Mutating a minibinder against Flavobacterium TonB

The target was the energy transducer TonB from Flavobacterium.

Target sequence: MKIHTFLYFVFFLQFNCIAQVKTNQEYVTEFPPVSAADEMYNMSEIEVLPEFEGGIKAFYKYIANNYRYPNVESLKGRVYVEFVIEKDGSLADMKIIRDVGFGTGEEAIRVLQNCPKWKPGFFKGMPVRVRYTLPINISF

Starting binder sequence: EELDFLEFIMEELEEVEEELEEDPDDEAARSHFYNLFPELIARAGEFEPEDVREAFKRLKSLFKKFGGEPNFMELADSMVYQIDKMMEELQ

In silico complex, binder last:
Amino acid sequence: MKIHTFLYFVFFLQFNCIAQVKTNQEYVTEFPPVSAADEMYNMSEIEVLPEFEGGIKAFYKYIANNYRYPNVESLKGRVYVEFVIEKDGSLADMKIIRDVGFGTGEEAIRVLQNCPKWKPGFFKGMPVRVRYTLPINISF
Amino acid sequence: EELDFLEFIMEELEEVEEELEEDPDDEAARSHFYNLFPELIARAGEFEPEDVREAFKRLKSLFKKFGGEPNFMELADSMVYQIDKMMEELQ
Repeated sequence: MKIHTFLYFVFFLQFNCIAQVKTNQEYVTEFPPVSAADEMYNMSEIEVLPEFEGGIKAFYKYIANNYRYPNVESLKGRVYVEFVIEKDGSLADMKIIRDVGFGTGEEAIRVLQNCPKWKPGFFKGMPVRVRYTLPINISF
Repeated sequence: EELDFLEFIMEELEEVEEELEEDPDDEAARSHFYNLFPELIARAGEFEPEDVREAFKRLKSLFKKFGGEPNFMELADSMVYQIDKMMEELQ
């Protein structure tokens, strides 16, 4: 079996997965509902994912290289920030979901505000707004 | 140390598992977990089937352990099955 056959199979499953996930995700979300006027999608609901240049690994490396960690002994935990990848690829609507104090959430926002534009996500051939949750590990 | 994509996904799934074991109601960790699955699906074809198979087995285990969306668990199981079938044909 050749890699091309595997690629076609994965594309087929990807399409089916996205459709099924939309239905089930409505059961488990605790976040505020998406405004109908600003149609916003979760990563699981779209056909083409938004992409930082070089992919998700490159994005996390960008965060690690630009994030200024606090100099506080024994501080450990994860910072979670939610943001929107807009139709033009810019990052907006940044919200600190969880931080560990000492400016850790605000620093995440600063790094995201300086972030290069992403390629936007697409659904039904149209660029869409996509909600994204970013973790940042703090270990001191 | 730079990780390839699959190593990155597996490492993040391990972190999410630890967080959900400490607090199964951790919605931020769960939201991050739901981001990792579509990332893997979108790029699964770029990797060797046996390597992707292990990532999907881990995802299935996490869905079974912490609940969530049954359709994700069924899809991960289907991916493992189909990859196993492909690997048998290559022998």

Every structure and outcome here was computed, and none was measured.

The first design, L75Y in binder helix 4, was predicted to be neutral. The leucine had rested against target Cys17, and the larger tyrosine also reached Leu13 and Gln14. The wider contact brought no evident benefit, so the starting binder remained the template, the best design so far and the basis for the next.

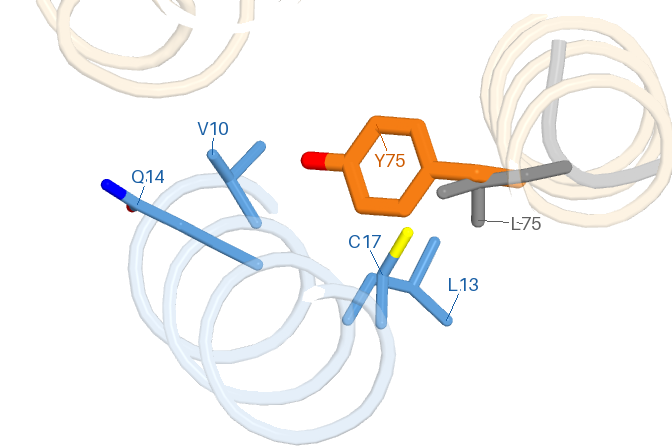
L75Y with the old side chain in gray, the new one in orange, and target Val10, Leu13, Gln14 and Cys17 in blue. Each close-up shows one of several predicted models, with close polar atoms joined by dashes; some don't hold up in repeat predictions, and the text doesn't count them.

A29D, in helix 2, came out far behind in the prediction. The alanine had only grazed target Tyr80, yet with aspartate the binder could not be placed reliably. A larger, charged group may fit poorly beside that ring.

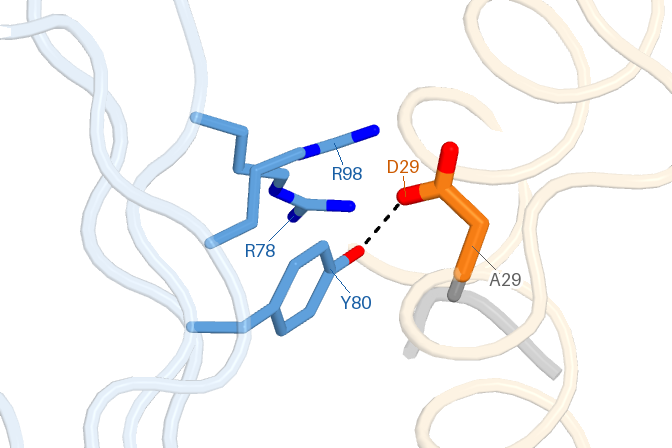
A29D with target Arg78, Tyr80 and Arg98.

With E12D, in helix 1, predicted affinity was lower. Both acids formed a salt bridge with target Arg78, but the binder shifted, separating its Phe8 from target Ile56 and its Glu39 from target Met43. Aspartate is one methylene shorter, so keeping the bridge may have pulled other contacts apart.

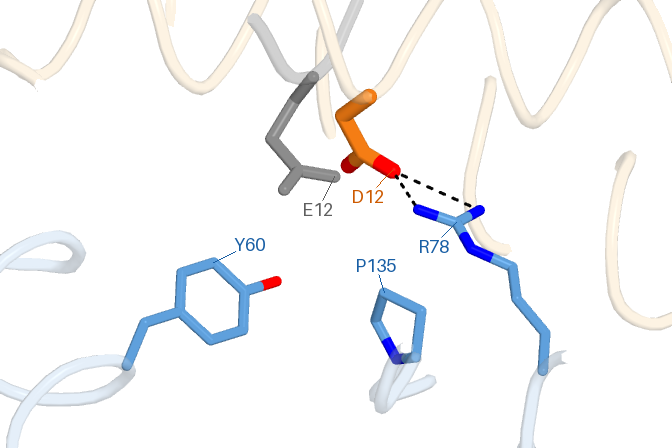
E12D with target Tyr60, Arg78 and Pro135.

E12I, at the same position, was predicted to be strongly deleterious. Isoleucine cannot form a salt bridge with target Arg78, and no dependable binding arrangement emerged. Together with the aspartate result, this suggested that both the charge and the reach of glutamate mattered.

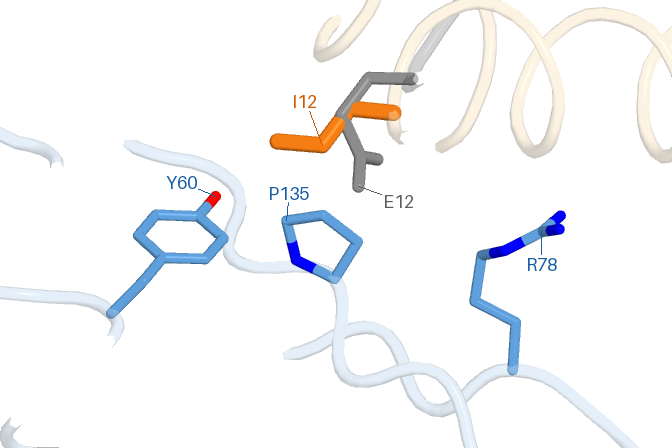
E12I with target Tyr60, Arg78 and Pro135.

The loop mutation F47Q left predicted affinity about the same. Phenylalanine had merely brushed target Phe6, and glutamine found no lasting partner. The binder moved and its Asn35 lost a hydrogen bond to the backbone of target Thr133, at no apparent net cost. The mutation was not kept.

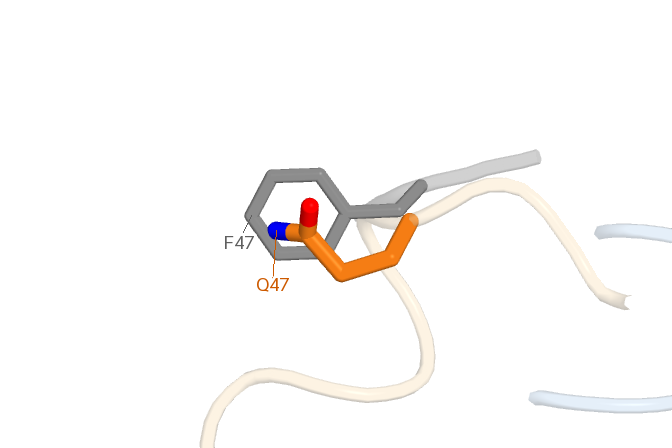
F47Q, with no target residue near enough to be drawn.

E39H, in helix 2, was predicted to improve binding. Histidine lay against target Met43, Leu49 and Ile56, just as glutamate had, and binder Asn35 gained packing against target Thr133. Burying a carboxylate among nonpolar groups is costly, so a largely uncharged ring probably suited this patch better. This design became the template.

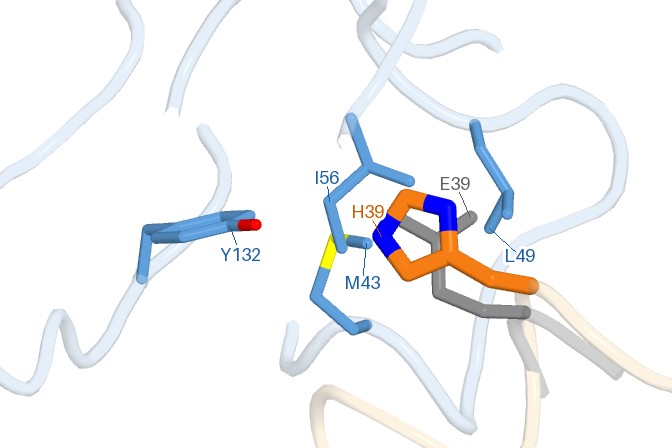
E39H with target Met43, Leu49, Ile56 and Tyr132.

With F8Y, in helix 1, the modelled interface deteriorated sharply. The ring still met target Ile56 and Tyr60 and added a hydrogen bond to the latter. Elsewhere, binder Ala42 reached target Leu49, while binder Met79 left target Leu13. These contacts did not explain so large a loss, though stripping water from the new hydroxyl may have cost more than its bond repaid.

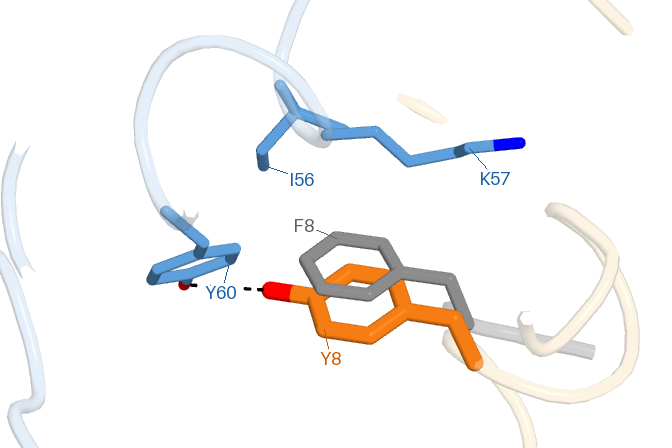
F8Y with target Ile56, Lys57 and Tyr60.

D26S, in the loop before helix 2, was predicted to impair binding. Aspartate had formed a salt bridge with target Arg98, whereas serine held no stable contact. Helix 1 also changed partners: target Arg78 paired with binder Glu18 and Glu22 instead of Glu12, and binder Glu19 lost its hydrogen bond to target Tyr80. The loop's charge may have helped keep that helix aligned.

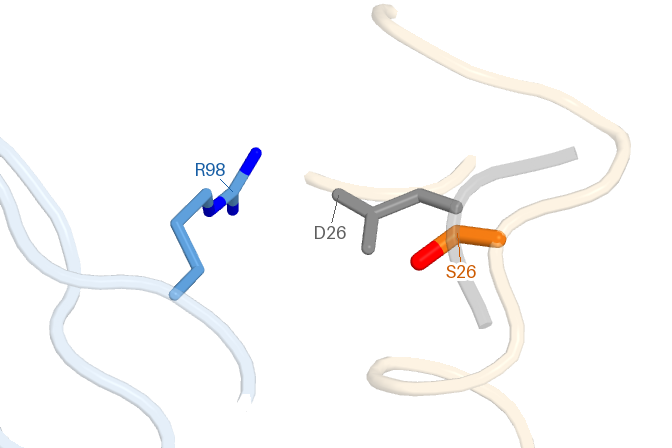
D26S with target Arg98.

F8W came out behind the template in the prediction. Tryptophan kept the phenylalanine's contacts with target Ile56 and Tyr60. Binder His39 gained a hydrogen bond to target Tyr132, but binder Asn35 lost its packing against target Thr133. Since both alternative rings fared worse, the site seemed to prefer a compact, wholly nonpolar one.

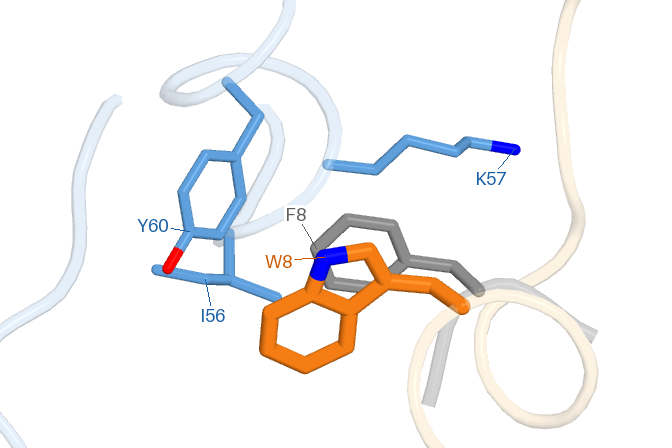
F8W with target Ile56, Lys57 and Tyr60.

F72A, in helix 4, was predicted to be neutral and was not carried forward. Removing the ring ended its contacts with target Cys17 and Ser44, while binder Ala42 and Gln82 picked up target Leu49 and Leu13, respectively. Either the ring contributed little or the new contacts made up for it.

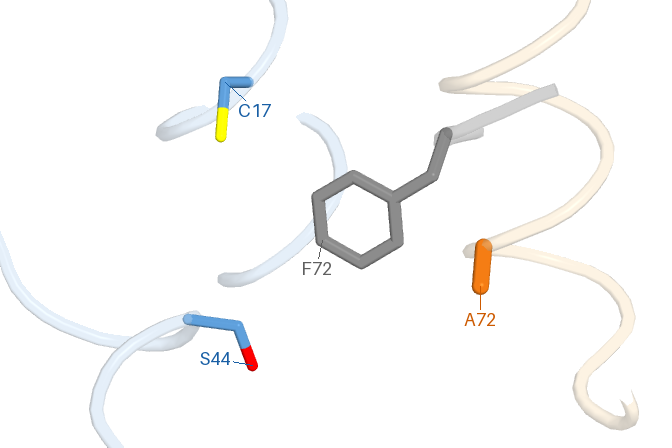
F72A with target Cys17 and Ser44.

Predicted affinity was far lower with D26A. The charge that had paired with target Arg98 was gone, and the complex could not be modelled with confidence. As with serine, the missing salt bridge was the likely cause, perhaps made worse by alanine's lack of any polar side-chain group.

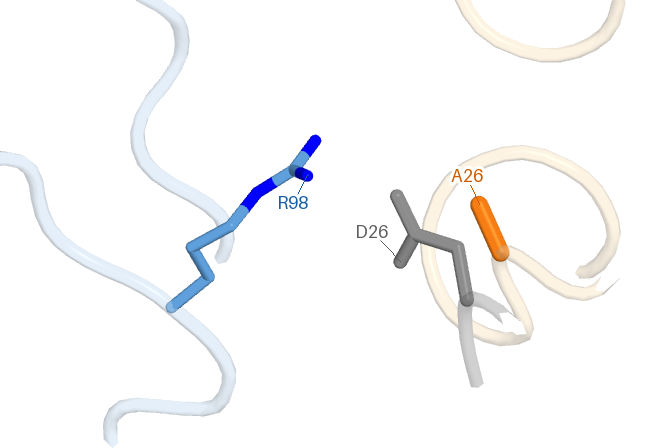
D26A with target Arg98.

A28T, in helix 2, was predicted to impair binding severely. Alanine had sat against target Tyr80, and threonine kept that contact while adding Ile97. The contacts alone did not account for the result, but a branched, polar side chain may have crowded a spot suited to a methyl group.

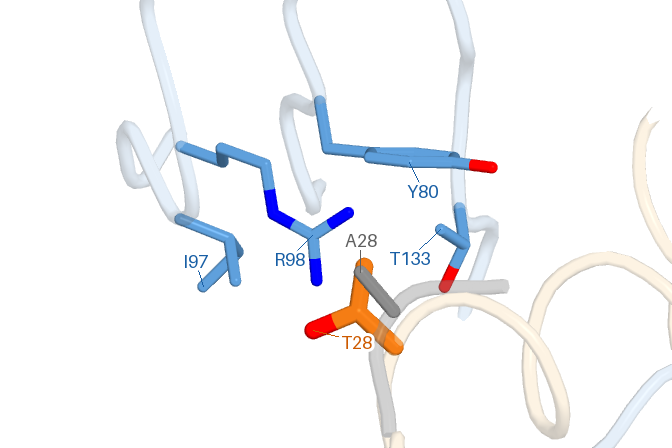
A28T with target Tyr80, Ile97, Arg98 and Thr133.

N35A, further along helix 2, was predicted to be deleterious. Asparagine had touched target Met43, Tyr132 and Thr133 and hydrogen-bonded to the Thr133 backbone. Alanine retained only Met43, which suggested that the hold on the target strand was worth keeping.

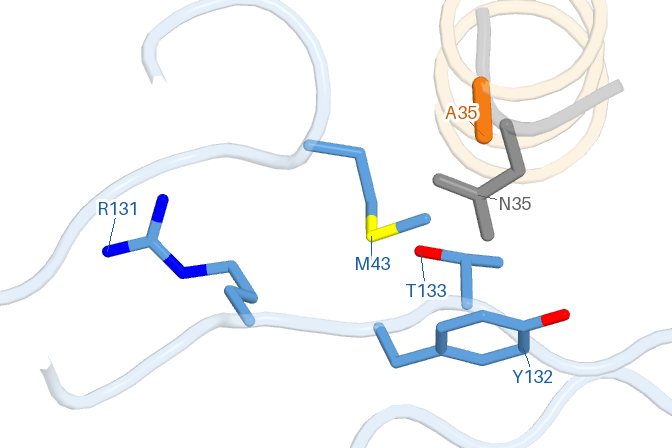
N35A with target Met43, Arg131, Tyr132 and Thr133.

N35T came out ahead in the prediction. Threonine preserved the hydrogen bond to the target Thr133 backbone and the packing against Met43 and Tyr132. The binder resettled so that its Glu12 met target Tyr60, its Ala42 met target Leu49 and its His39 hydrogen-bonded to target Tyr132, although its Ile83 left target Phe6. Making the backbone bond with a shorter side chain may have allowed a closer fit. The template now carried E39H+N35T.

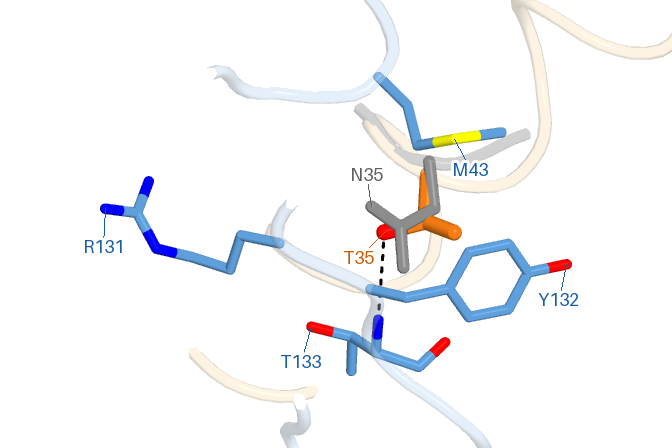
N35T with target Met43, Arg131, Tyr132 and Thr133.

R43W, also in helix 2, lowered predicted affinity. Neither arginine nor tryptophan engaged the target consistently. The binder shifted and its Ile9 gained contact with target Ile56, which left the decline unexplained.

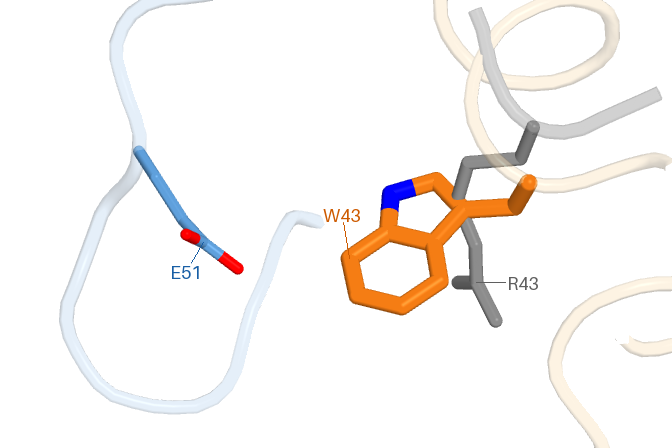
R43W with target Glu51.

The modelled interface deteriorated greatly with P38G, in helix 2. The proline ring had nestled against target Met43, Ser44 and Leu49, which glycine scarcely reached. The binder moved, breaking salt bridges from its Asp4 to target Lys57 and from its Glu19 to target Arg78. Lost nonpolar surface and a more flexible backbone could both have contributed.

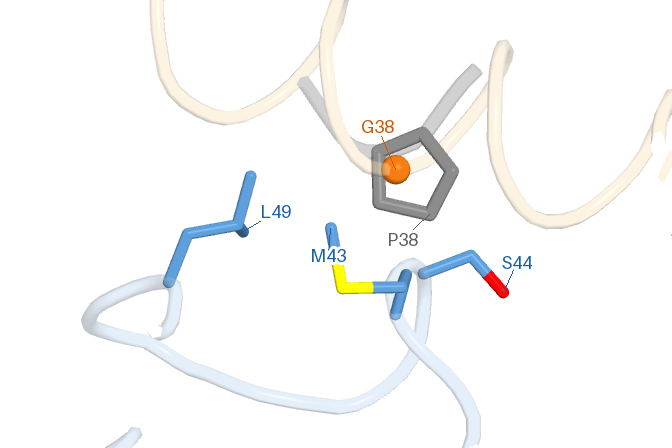
P38G with target Met43, Ser44 and Leu49.

L75V came out about level in the prediction and was not adopted. In this template the leucine lay against target Ile18, while the shorter valine made no persistent contact in a shifted complex. As with tyrosine, side-chain size here seemed to matter little.

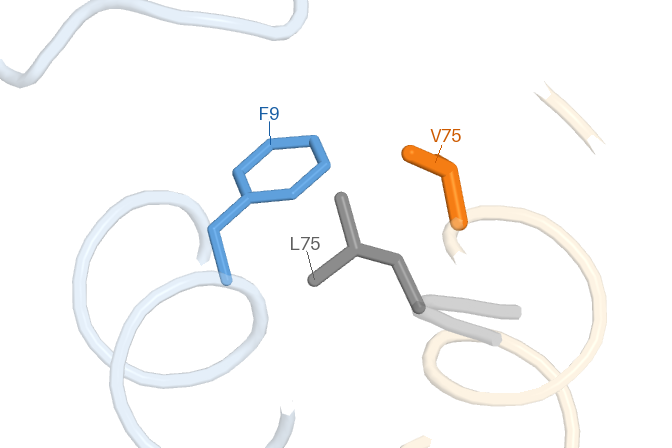
L75V, with the old binder laid onto the new pose, and target Phe9.

G45Y, late in helix 2, was predicted to be neutral. Glycine had lightly touched target His4, whereas tyrosine leaned on target Tyr8. The binder shifted and its Asp4 lost the salt bridge to target Lys57, possibly cancelling any gain. The template stayed as it was.

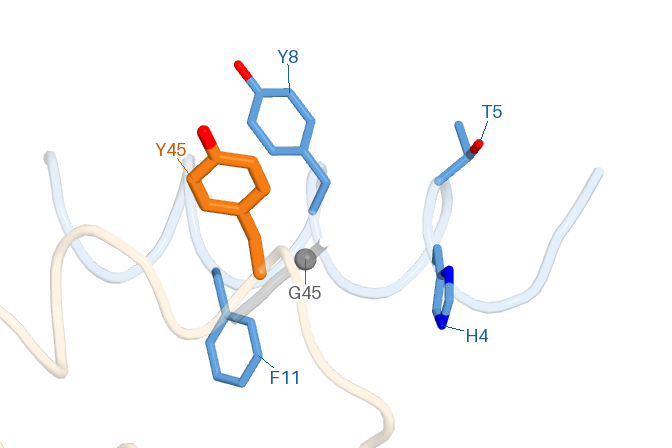
G45Y with target His4, Thr5, Tyr8 and Phe11.

The best design overall was E39H+N35T, which came out far ahead of the starting binder in the prediction and had a confidently modelled interface.

Final binder sequence: EELDFLEFIMEELEEVEEELEEDPDDEAARSHFYTLFPHLIARAGEFEPEDVREAFKRLKSLFKKFGGEPNFMELADSMVYQIDKMMEELQ

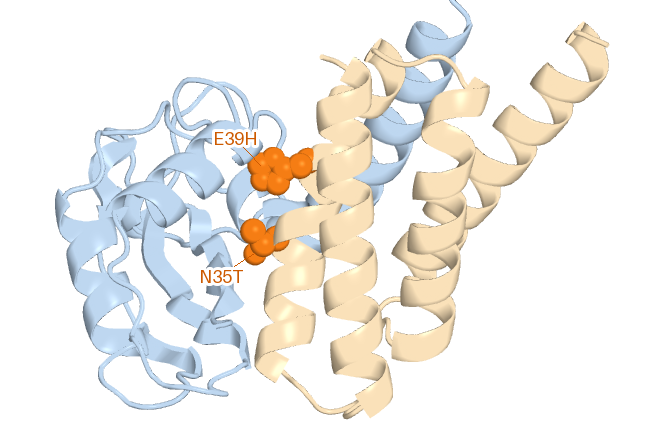
The whole final complex, with the target in pale blue, the binder in pale orange and the side chains of E39H+N35T as orange spheres.

The predictions favored a binder that held this target through helices 1 and 2 and the loop between them. Target Arg78 and Arg98 called for acids: a full-length glutamate at binder position 12 and aspartate at 26, alongside the untested Glu15 and Glu19. The nonpolar surface of target Met43, Leu49, Ile56 and Tyr60 was best served by phenylalanine at binder position 8, proline at 38 and histidine rather than glutamate at 39. Position 35 favored a side chain able to hydrogen-bond to the target Thr133 backbone, with threonine the best of those tried. Near target Tyr80, small alanines were preferred at binder positions 28 and 29.

The predictions argued against shortening or removing the tested acids, enlarging the ring at 8 or giving it a hydroxyl, adding polar bulk at 28 or 29, trimming 35 to alanine or 38 to glycine, and placing tryptophan at 43. Binder positions 45, 47, 72 and 75 tolerated the mutations tried without gaining from them, and added contacts alone were a poor guide to higher predicted affinity.